Designing a nanobody against the bacterial protease Prp

The surface this nanobody covers on Prp, a ribosomal processing cysteine protease, combines one face of a helix with neighbouring strands and loops. Hydrophobic side chains lie among glutamates and other polar groups.

Target: MVKVRVELSNDVIKITLEGHAGYSRKGEDVVCAGISGVMQFLGIYFFNIANIGNDFIFRRGYGYIEIPYSEENEKLIEAFLEYVNMVGKSYPGTLDVAVELRKI

Starting nanobody: EVQLQASGGGLVQAGGSLRLSCAASRSISILALMGWYRQAPGKQRELVASIISFDNTDYPDSVKGRFAISRDNAENTVYLQMNSLKPEDTAVYYCNTQRAGSGEFWGQGTQVTVSS

This is the structural model for those sequences.
């Protein structure tokens, strides 16, 4: 099961990607590779190109991006979730996705 | 600024169904929380359904199993399907949206009246 969580507040957007290696069900490898690839793409943009990211962790079975909230950054994360949704429809039962708003 | 318009209310017999619509003046982000609330005379406004993302929904026990919220992003519209209606469901129904950085916006209400 690949787990994606997006948390938004007035100050930050947090994305957490969790998956377990070694359990390959139909499509889980493809799903994990695809979402990991897009997450690394976002990491390159925020940390190498735009230099506005707060935190980026990427290791086996775990990915994390924290970026400052802005309407522009929210649109990129919306696009990320649209991609995650398309992949989940193509490989049913492979994804668990949660989105949370945190108020101050 | 987004404007929300709730519609679809009316008079219905107990046990009947209604479908409410909440039309937005622009596209609604999947990162925005959309909610349906109701308020009967003399009572506090209460949440009856919420949705965020594509299908992350929540309901209070009083309507769970009877009400279903859904969204149609192509139509900029959020729906509330209300089944097995009871007289205690009589209220003005409101939709709202909450978004990080922007706060909260409310639509005008639509009256739902359930007769015995």
């Amino acid at each position: 099961m690949v787990k994606v969580r997006v948390e938004l507040s007035n100050d930050v957007i947090k994305i957490t990607l969790e998956g377990h290696a070694g359990y390959s069900r139909k499509g889980e490898d493809v799903v994990c590779a695809g979402i990991s690839g897009v997450m690394q793409f976002l990491g390159i943009y925020f940390f190498n190109i735009a230099n506005i990211g707060n935190d980026f962790i990427f290791r086996r079975g775990y990915g994390y991006i924290e970026i400052p909230y802005s309407e522009e950054n929210e649109k990129l994360i919306e696009a990320f979730l649209e991609y995650v949704n398309m992949v989940g429809k193509s490989y049913p039962g492979t994804l668990d996705v949660a989105v949370e708003l945190r108020k101050i | 600024e987004v404007q929300l318009q709730a519609s679809g209310g009316g008079l219905v017999q107990a046990g009947g169904s209604l479908r409410l619509s909440c039309a937005a003046s622009r596209s609604i982000s999947i990162l925005a929380l959309m909610g349906w609330y109701r308020q009967a005379p003399g009572k506090q406004r209460e949440l009856v359904a919420s949705i965020i993302s594509f299908d992350n929904t929540d309901y209070p026990d009083s309507v769970k199993g009877r009400f279903a919220i859904s969204r149609d992003n192509a139509e900029n519209t959020v729906y509330l399907q209300m089944n097995s209606l009871k007289p205690e469901d009589t209220a003005v129904y409101y939709c709202n949206t909450q978004r990080a950085g922007s706060g909260e916006f409310w639509g005008q209400g639509t009256q739902v009246t359930v007769s015995s």

Numbering runs sequentially along each chain, without an antibody numbering scheme. All structures and binding effects here come from calculation, not experiment.

At the start, CDR1 residues Ile30 and Leu31 lie against the target's helix, with Leu31 touching Leu8, Glu74, Ile77, Glu78 and Leu81. In CDR2, Phe54 covers the same helix further along, while Ile52 and Ser53 meet the target's Val99. CDR3 reaches the loops, and its Arg99 pairs with the target's Glu74.

1. Predicted affinity following F54H and G101N turns out lower than for the starting design. His54 hydrogen-bonds to the target's Glu82 but gives up the phenyl ring's packing on Leu81, probably a poor exchange. Asn101 rests on the target's Tyr69, while CDR3 loses backbone hydrogen bonds to Asn10 and Tyr69.

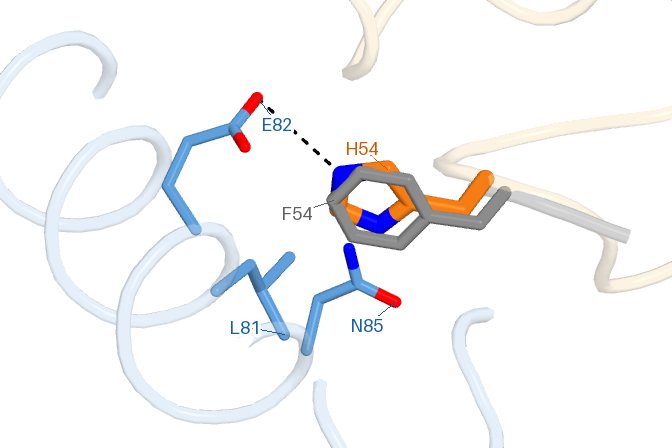
F54H beside the target's Leu81, Glu82 and Asn85, with the old side chain gray, the new one orange and target residues blue. Only one of the repeated predictions is pictured each time, with dashes for its possible hydrogen bonds; a bond that most other predictions lack is treated as absent in the text.

2. In simulations, the R99K and A100Y variant is predicted to bind less favorably than the starting design. Lys99 keeps the salt bridge to the target's Glu74 but loses arginine's packing there. Tyr100 adds hydrogen bonds to the target's Asn10 and Asp11, while the binder's Gly101 loses its own to Asn10. The added contacts apparently do not cover the losses.

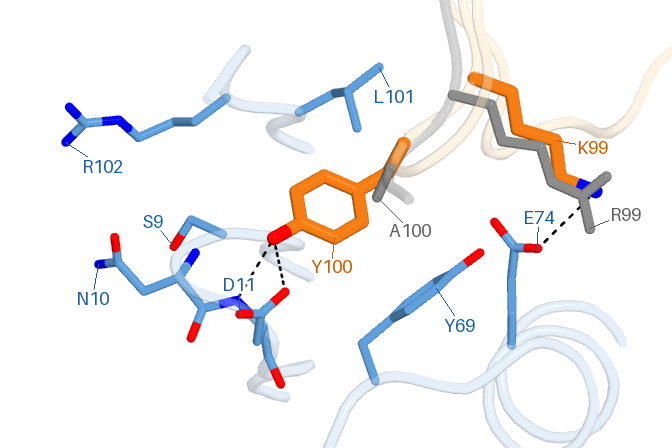
A100Y and R99K near the target's Ser9, Asn10, Asp11, Tyr69 and Glu74.

3. If S29Y and F54R are made, the binder is expected to bind far worse. No reliable pose emerges, so any explanation is tentative. Ser29 only grazed the target, whereas Phe54 covered Leu81, Glu82 and Asn85, and a flexible, charged arginine may fit that patch poorly.

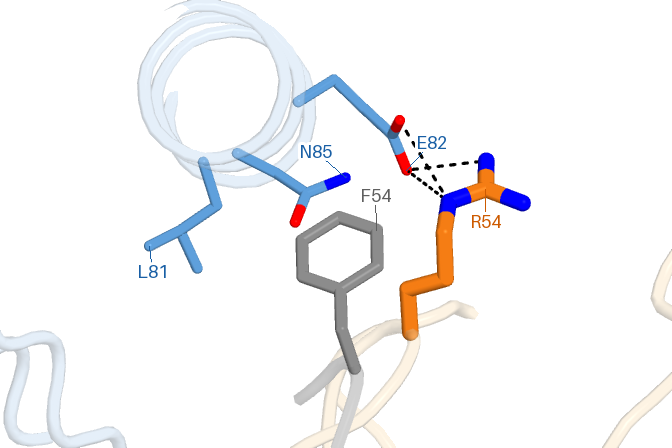
F54R with the target's Leu81, Glu82 and Asn85.

4. In this model, N56T with G101N appears to leave the binder better at binding the target. Asn56 hardly reached the target's strand, but Thr56 packs against Ala98 and Val99 and hydrogen-bonds to the Val99 backbone, using a side chain that offers both a methyl and a hydroxyl. Asn101 trades glycine's bond to the target's Asn10 for packing on Tyr69 and a hydrogen bond to Glu71. Either mutation could be responsible, and both pass into the current lead.

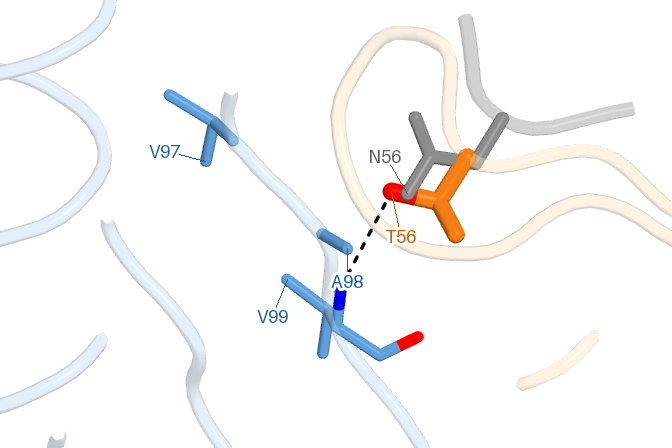
N56T with the target's Val97, Ala98 and Val99.

5. Two mutations are made to the current lead, F54H and A100P, and the computed outcome is a large decline. His54 again replaces packing on the target's Glu82 with a hydrogen bond. Pro100 gains contact with the target's Leu101, but alanine's backbone hydrogen bond to Lys103 disappears. Proline has no amide hydrogen and restricts the backbone, which may matter here.

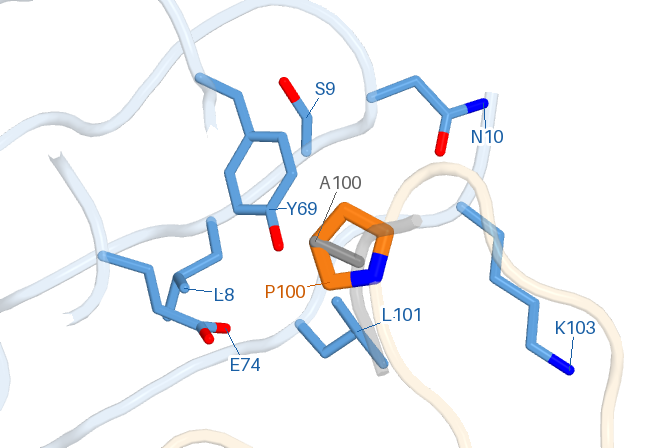
A100P among the target's Ser9, Tyr69, Leu101 and Lys103.

6. The predicted affinity conferred by F54H, A100P and E104D trails that of the current lead. His54 and Pro100 behave as before, but Asp104 forms a salt bridge with the target's Lys103, where Glu104 had no stable partner. Only E104D separates this variant from the previous one, so that bridge plausibly explains the smaller decline.

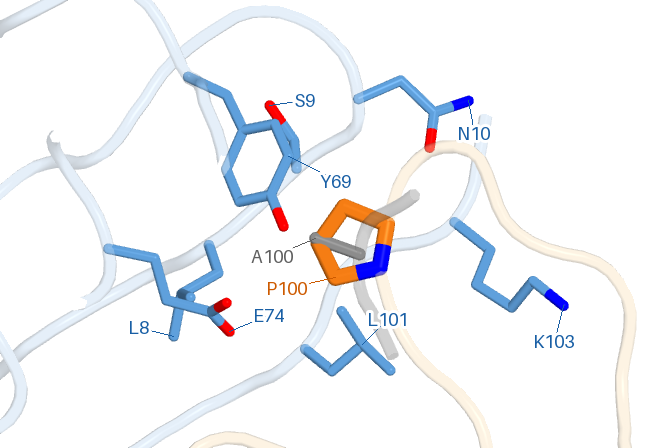
A100P in this variant, with the target's Ser9, Tyr69, Leu101 and Lys103.

7. Modelled affinity following L33I and S102T turns out far lower. Ile33 still touches the target's Leu101, but Thr102 loses serine's backbone hydrogen bond to Lys103, and the binder's Thr56 loses its bond to the target's Val99. Both new residues are beta-branched, so these modest substitutions may disturb the loops.

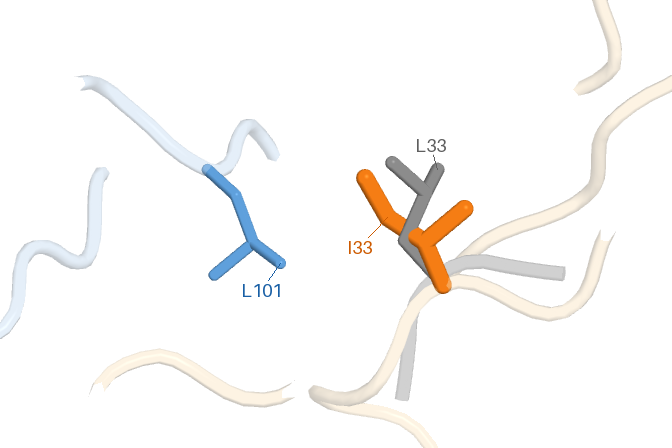
L33I next to the target's Leu101.

8. In simulations, the variant with S53G, G103P and E104D is predicted to bind more favorably than the current lead. Gly53 gives up most of serine's contact with the target's Val99, and Pro103 only brushes Lys103, though it may stiffen CDR3. Asp104 again bridges to the target's Lys103, and Asn101 picks up contacts with Asn10. The bridge is a likely contributor, but the three mutations are not separated here, and all join the current lead.

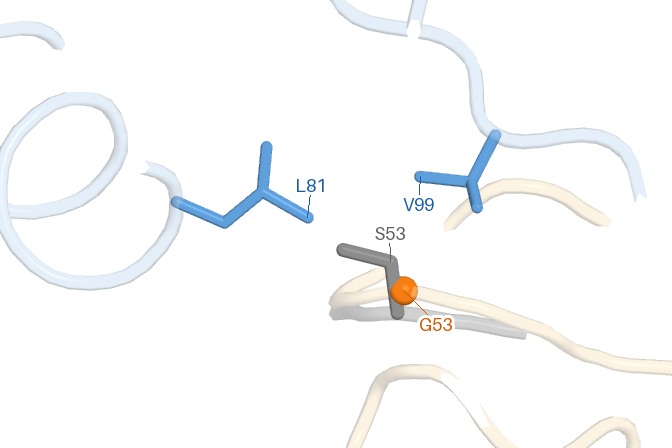
S53G near the target's Leu81 and Val99.

9. If F54N and N101W are made, the binder is predicted to bind far worse, and it cannot be placed with confidence. Asparagine at 54 offers little hydrophobic surface to the target's Leu81, while tryptophan at 101 may be too bulky to preserve the hydrogen bonds with Asn10.

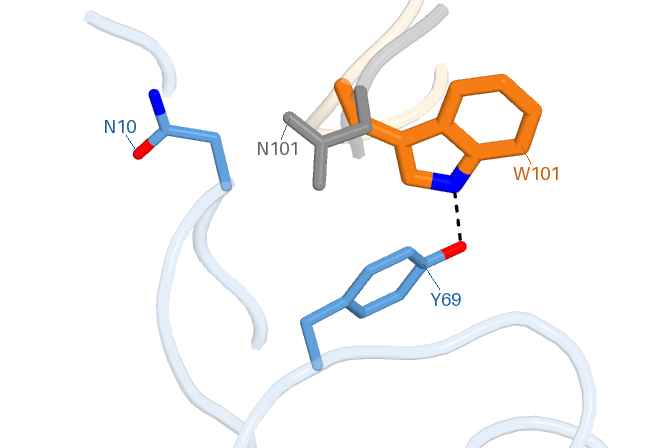
N101W with the target's Asn10 and Tyr69.

10. In this model, F54H with T56N appears to leave the binder worse at binding. The restored Asn56 hydrogen-bonds to the target's backbone at Val97 and Val99 and touches Ala98, so the strand stays engaged. His54 once more bonds to the target's Glu82 without covering Leu81, which seems the likelier cost.

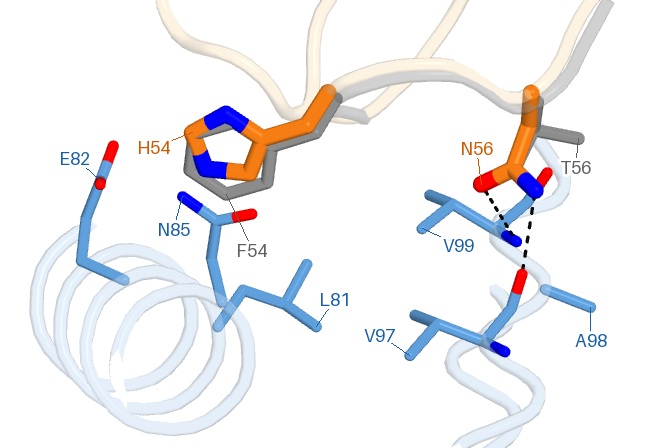
F54H and T56N with the target's Leu81, Glu82, Asn85, Val97, Ala98 and Val99.

11. The mutations L31F, R99D and N101R are made, and the computed outcome is a decline. Phe31 keeps leucine's contacts and adds the target's Val99. Asp99 loses the salt bridge to the target's Glu74 and brings a like charge near it. Arg101 pairs with the target's Glu71 but abandons Asn10. The CDR3 losses probably outweigh the gains.

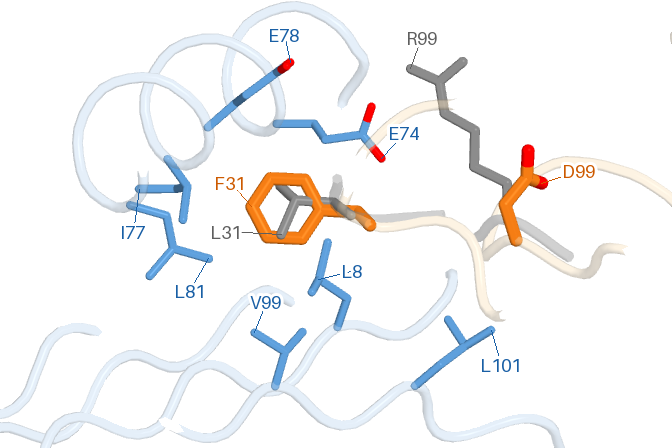
L31F and R99D with the target's Leu8, Glu74, Ile77, Glu78, Leu81 and Val99.

12. The predicted affinity conferred by G53H, F54D and S102E falls far short of the current lead's. With no dependable pose, the cause is uncertain. Asp54 would put a carboxylate beside the target's Glu82, His53 adds bulk near Val99, and Glu102 alters a residue whose backbone bonded to Lys103.

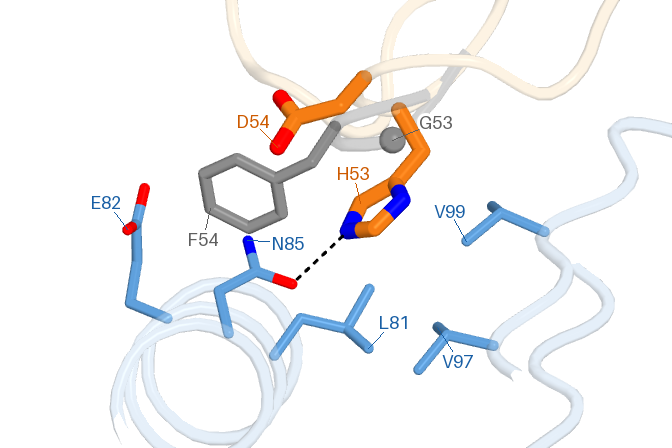
G53H and F54D with the target's Leu81, Glu82, Asn85, Val97 and Val99.

13. Computed affinity following I30L, I52Y and F54S turns out far lower, and the model finds no convincing arrangement. Three packing residues change at once: Ile30 lay on the target's Glu78 and Leu81, Ile52 on Val99, and Phe54 on the helix. Serine is probably too small to stand in for the ring, and tyrosine may crowd the strand.

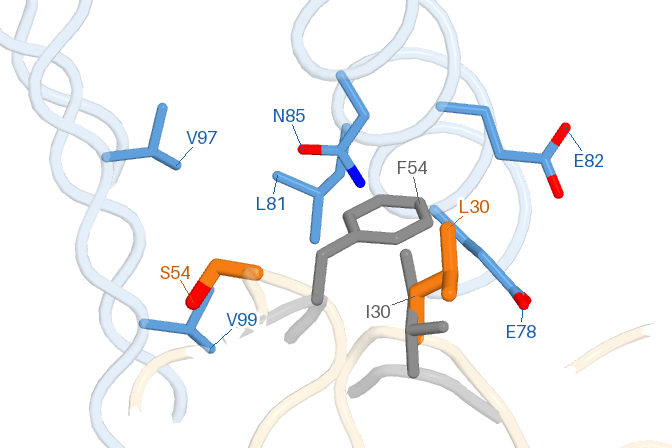
I30L and F54S with the target's Glu78, Leu81, Glu82 and Asn85.

14. In simulations, the F54L and S102T variant is expected to bind far less favorably. Leu54 touches the target's Asn85 and Val97 but leaves Leu81 and Glu82, suggesting that hydrophobicity alone is not enough. Thr102 keeps its backbone bond to the target's Lys103 this time, although Asn101 loses one to Asn10. The blame could lie with either mutation.

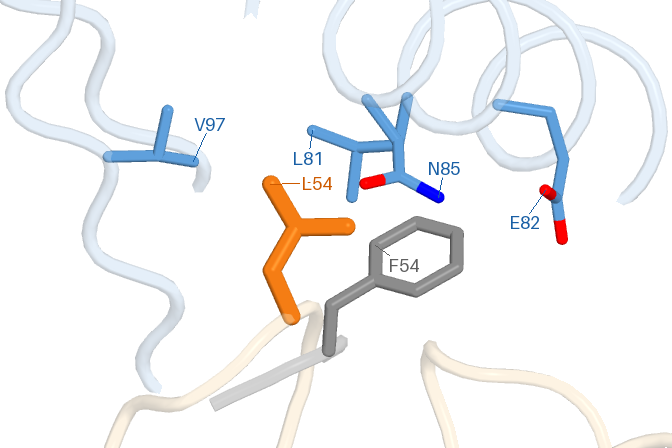
F54L with the target's Leu81, Glu82, Asn85 and Val97.

15. If I52L and F54L are made, the binder is expected to bind far worse, with no trustworthy pose. Both positions stay hydrophobic, so side-chain shape may be what counts against the target's Val99 and helix.

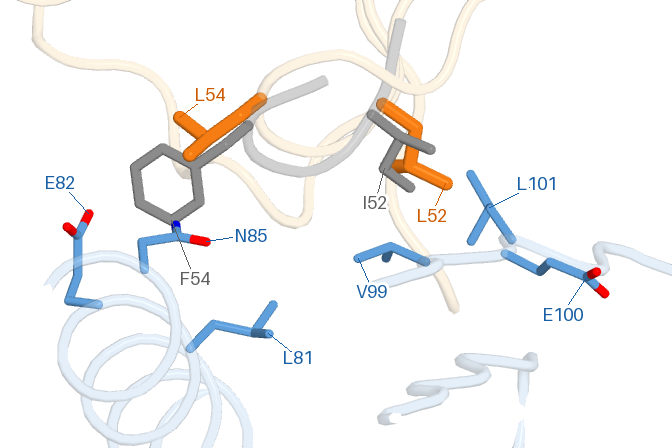
I52L and F54L with the target's Leu81, Glu82, Asn85 and Val99.

16. In this model, L33R, G53I and D55I appear to leave the binder far worse at binding, and its placement is unresolved. The original residues only skimmed the target's Leu101, Val99 and Val97, respectively, so lost contacts explain little. Added charge, crowding or a distorted CDR2 turn could be responsible.

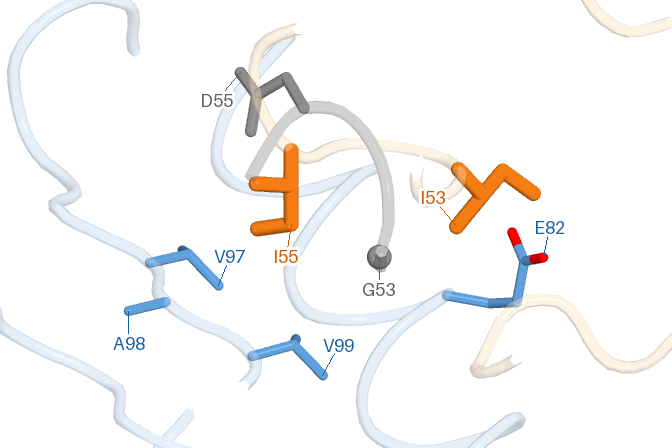
D55I and G53I with the target's Glu82, Val97, Ala98 and Val99.

The best design overall is variant 8, carrying S53G, N56T, G101N, G103P and E104D. It has a confidently modelled interface and is predicted to bind far better than the start.

Final nanobody: EVQLQASGGGLVQAGGSLRLSCAASRSISILALMGWYRQAPGKQRELVASIIGFDTTDYPDSVKGRFAISRDNAENTVYLQMNSLKPEDTAVYYCNTQRANSPDFWGQGTQVTVSS

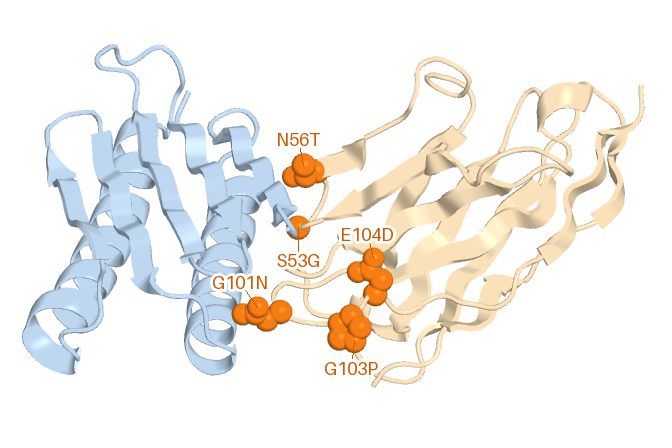
The final complex, with the target pale blue, the binder pale orange and side chains that differ from the start as orange spheres.

The predictions favor a hydrophobic core: the binder's Ile30 and Leu31 on the helix around the target's Leu81, Ile52 on the target's Val99, and Phe54 across Leu81, Glu82 and Asn85. Every variant replacing Phe54 is predicted to bind worse, although each also carries other mutations.

Around that core, they favor well-placed polar groups. The binder's Ser29 hydrogen-bonds to the target's Glu78, and Thr56 to the Val99 backbone. In CDR3, Arg99 supplies positive charge for the target's Glu74 and Asp104 negative charge for Lys103. Ala100 rests on the target's Tyr69, Asn101 engages Asn10, and the backbones of Arg99 and Ser102 bond to the target's Lys103.

With the caveat that these mutations come in combinations, the predictions argue against bulk at binder positions 53 and 100, proline at 100, threonine at 102, acidic residues facing the target's glutamates, and trading hydrophobic packing for an extra hydrogen bond.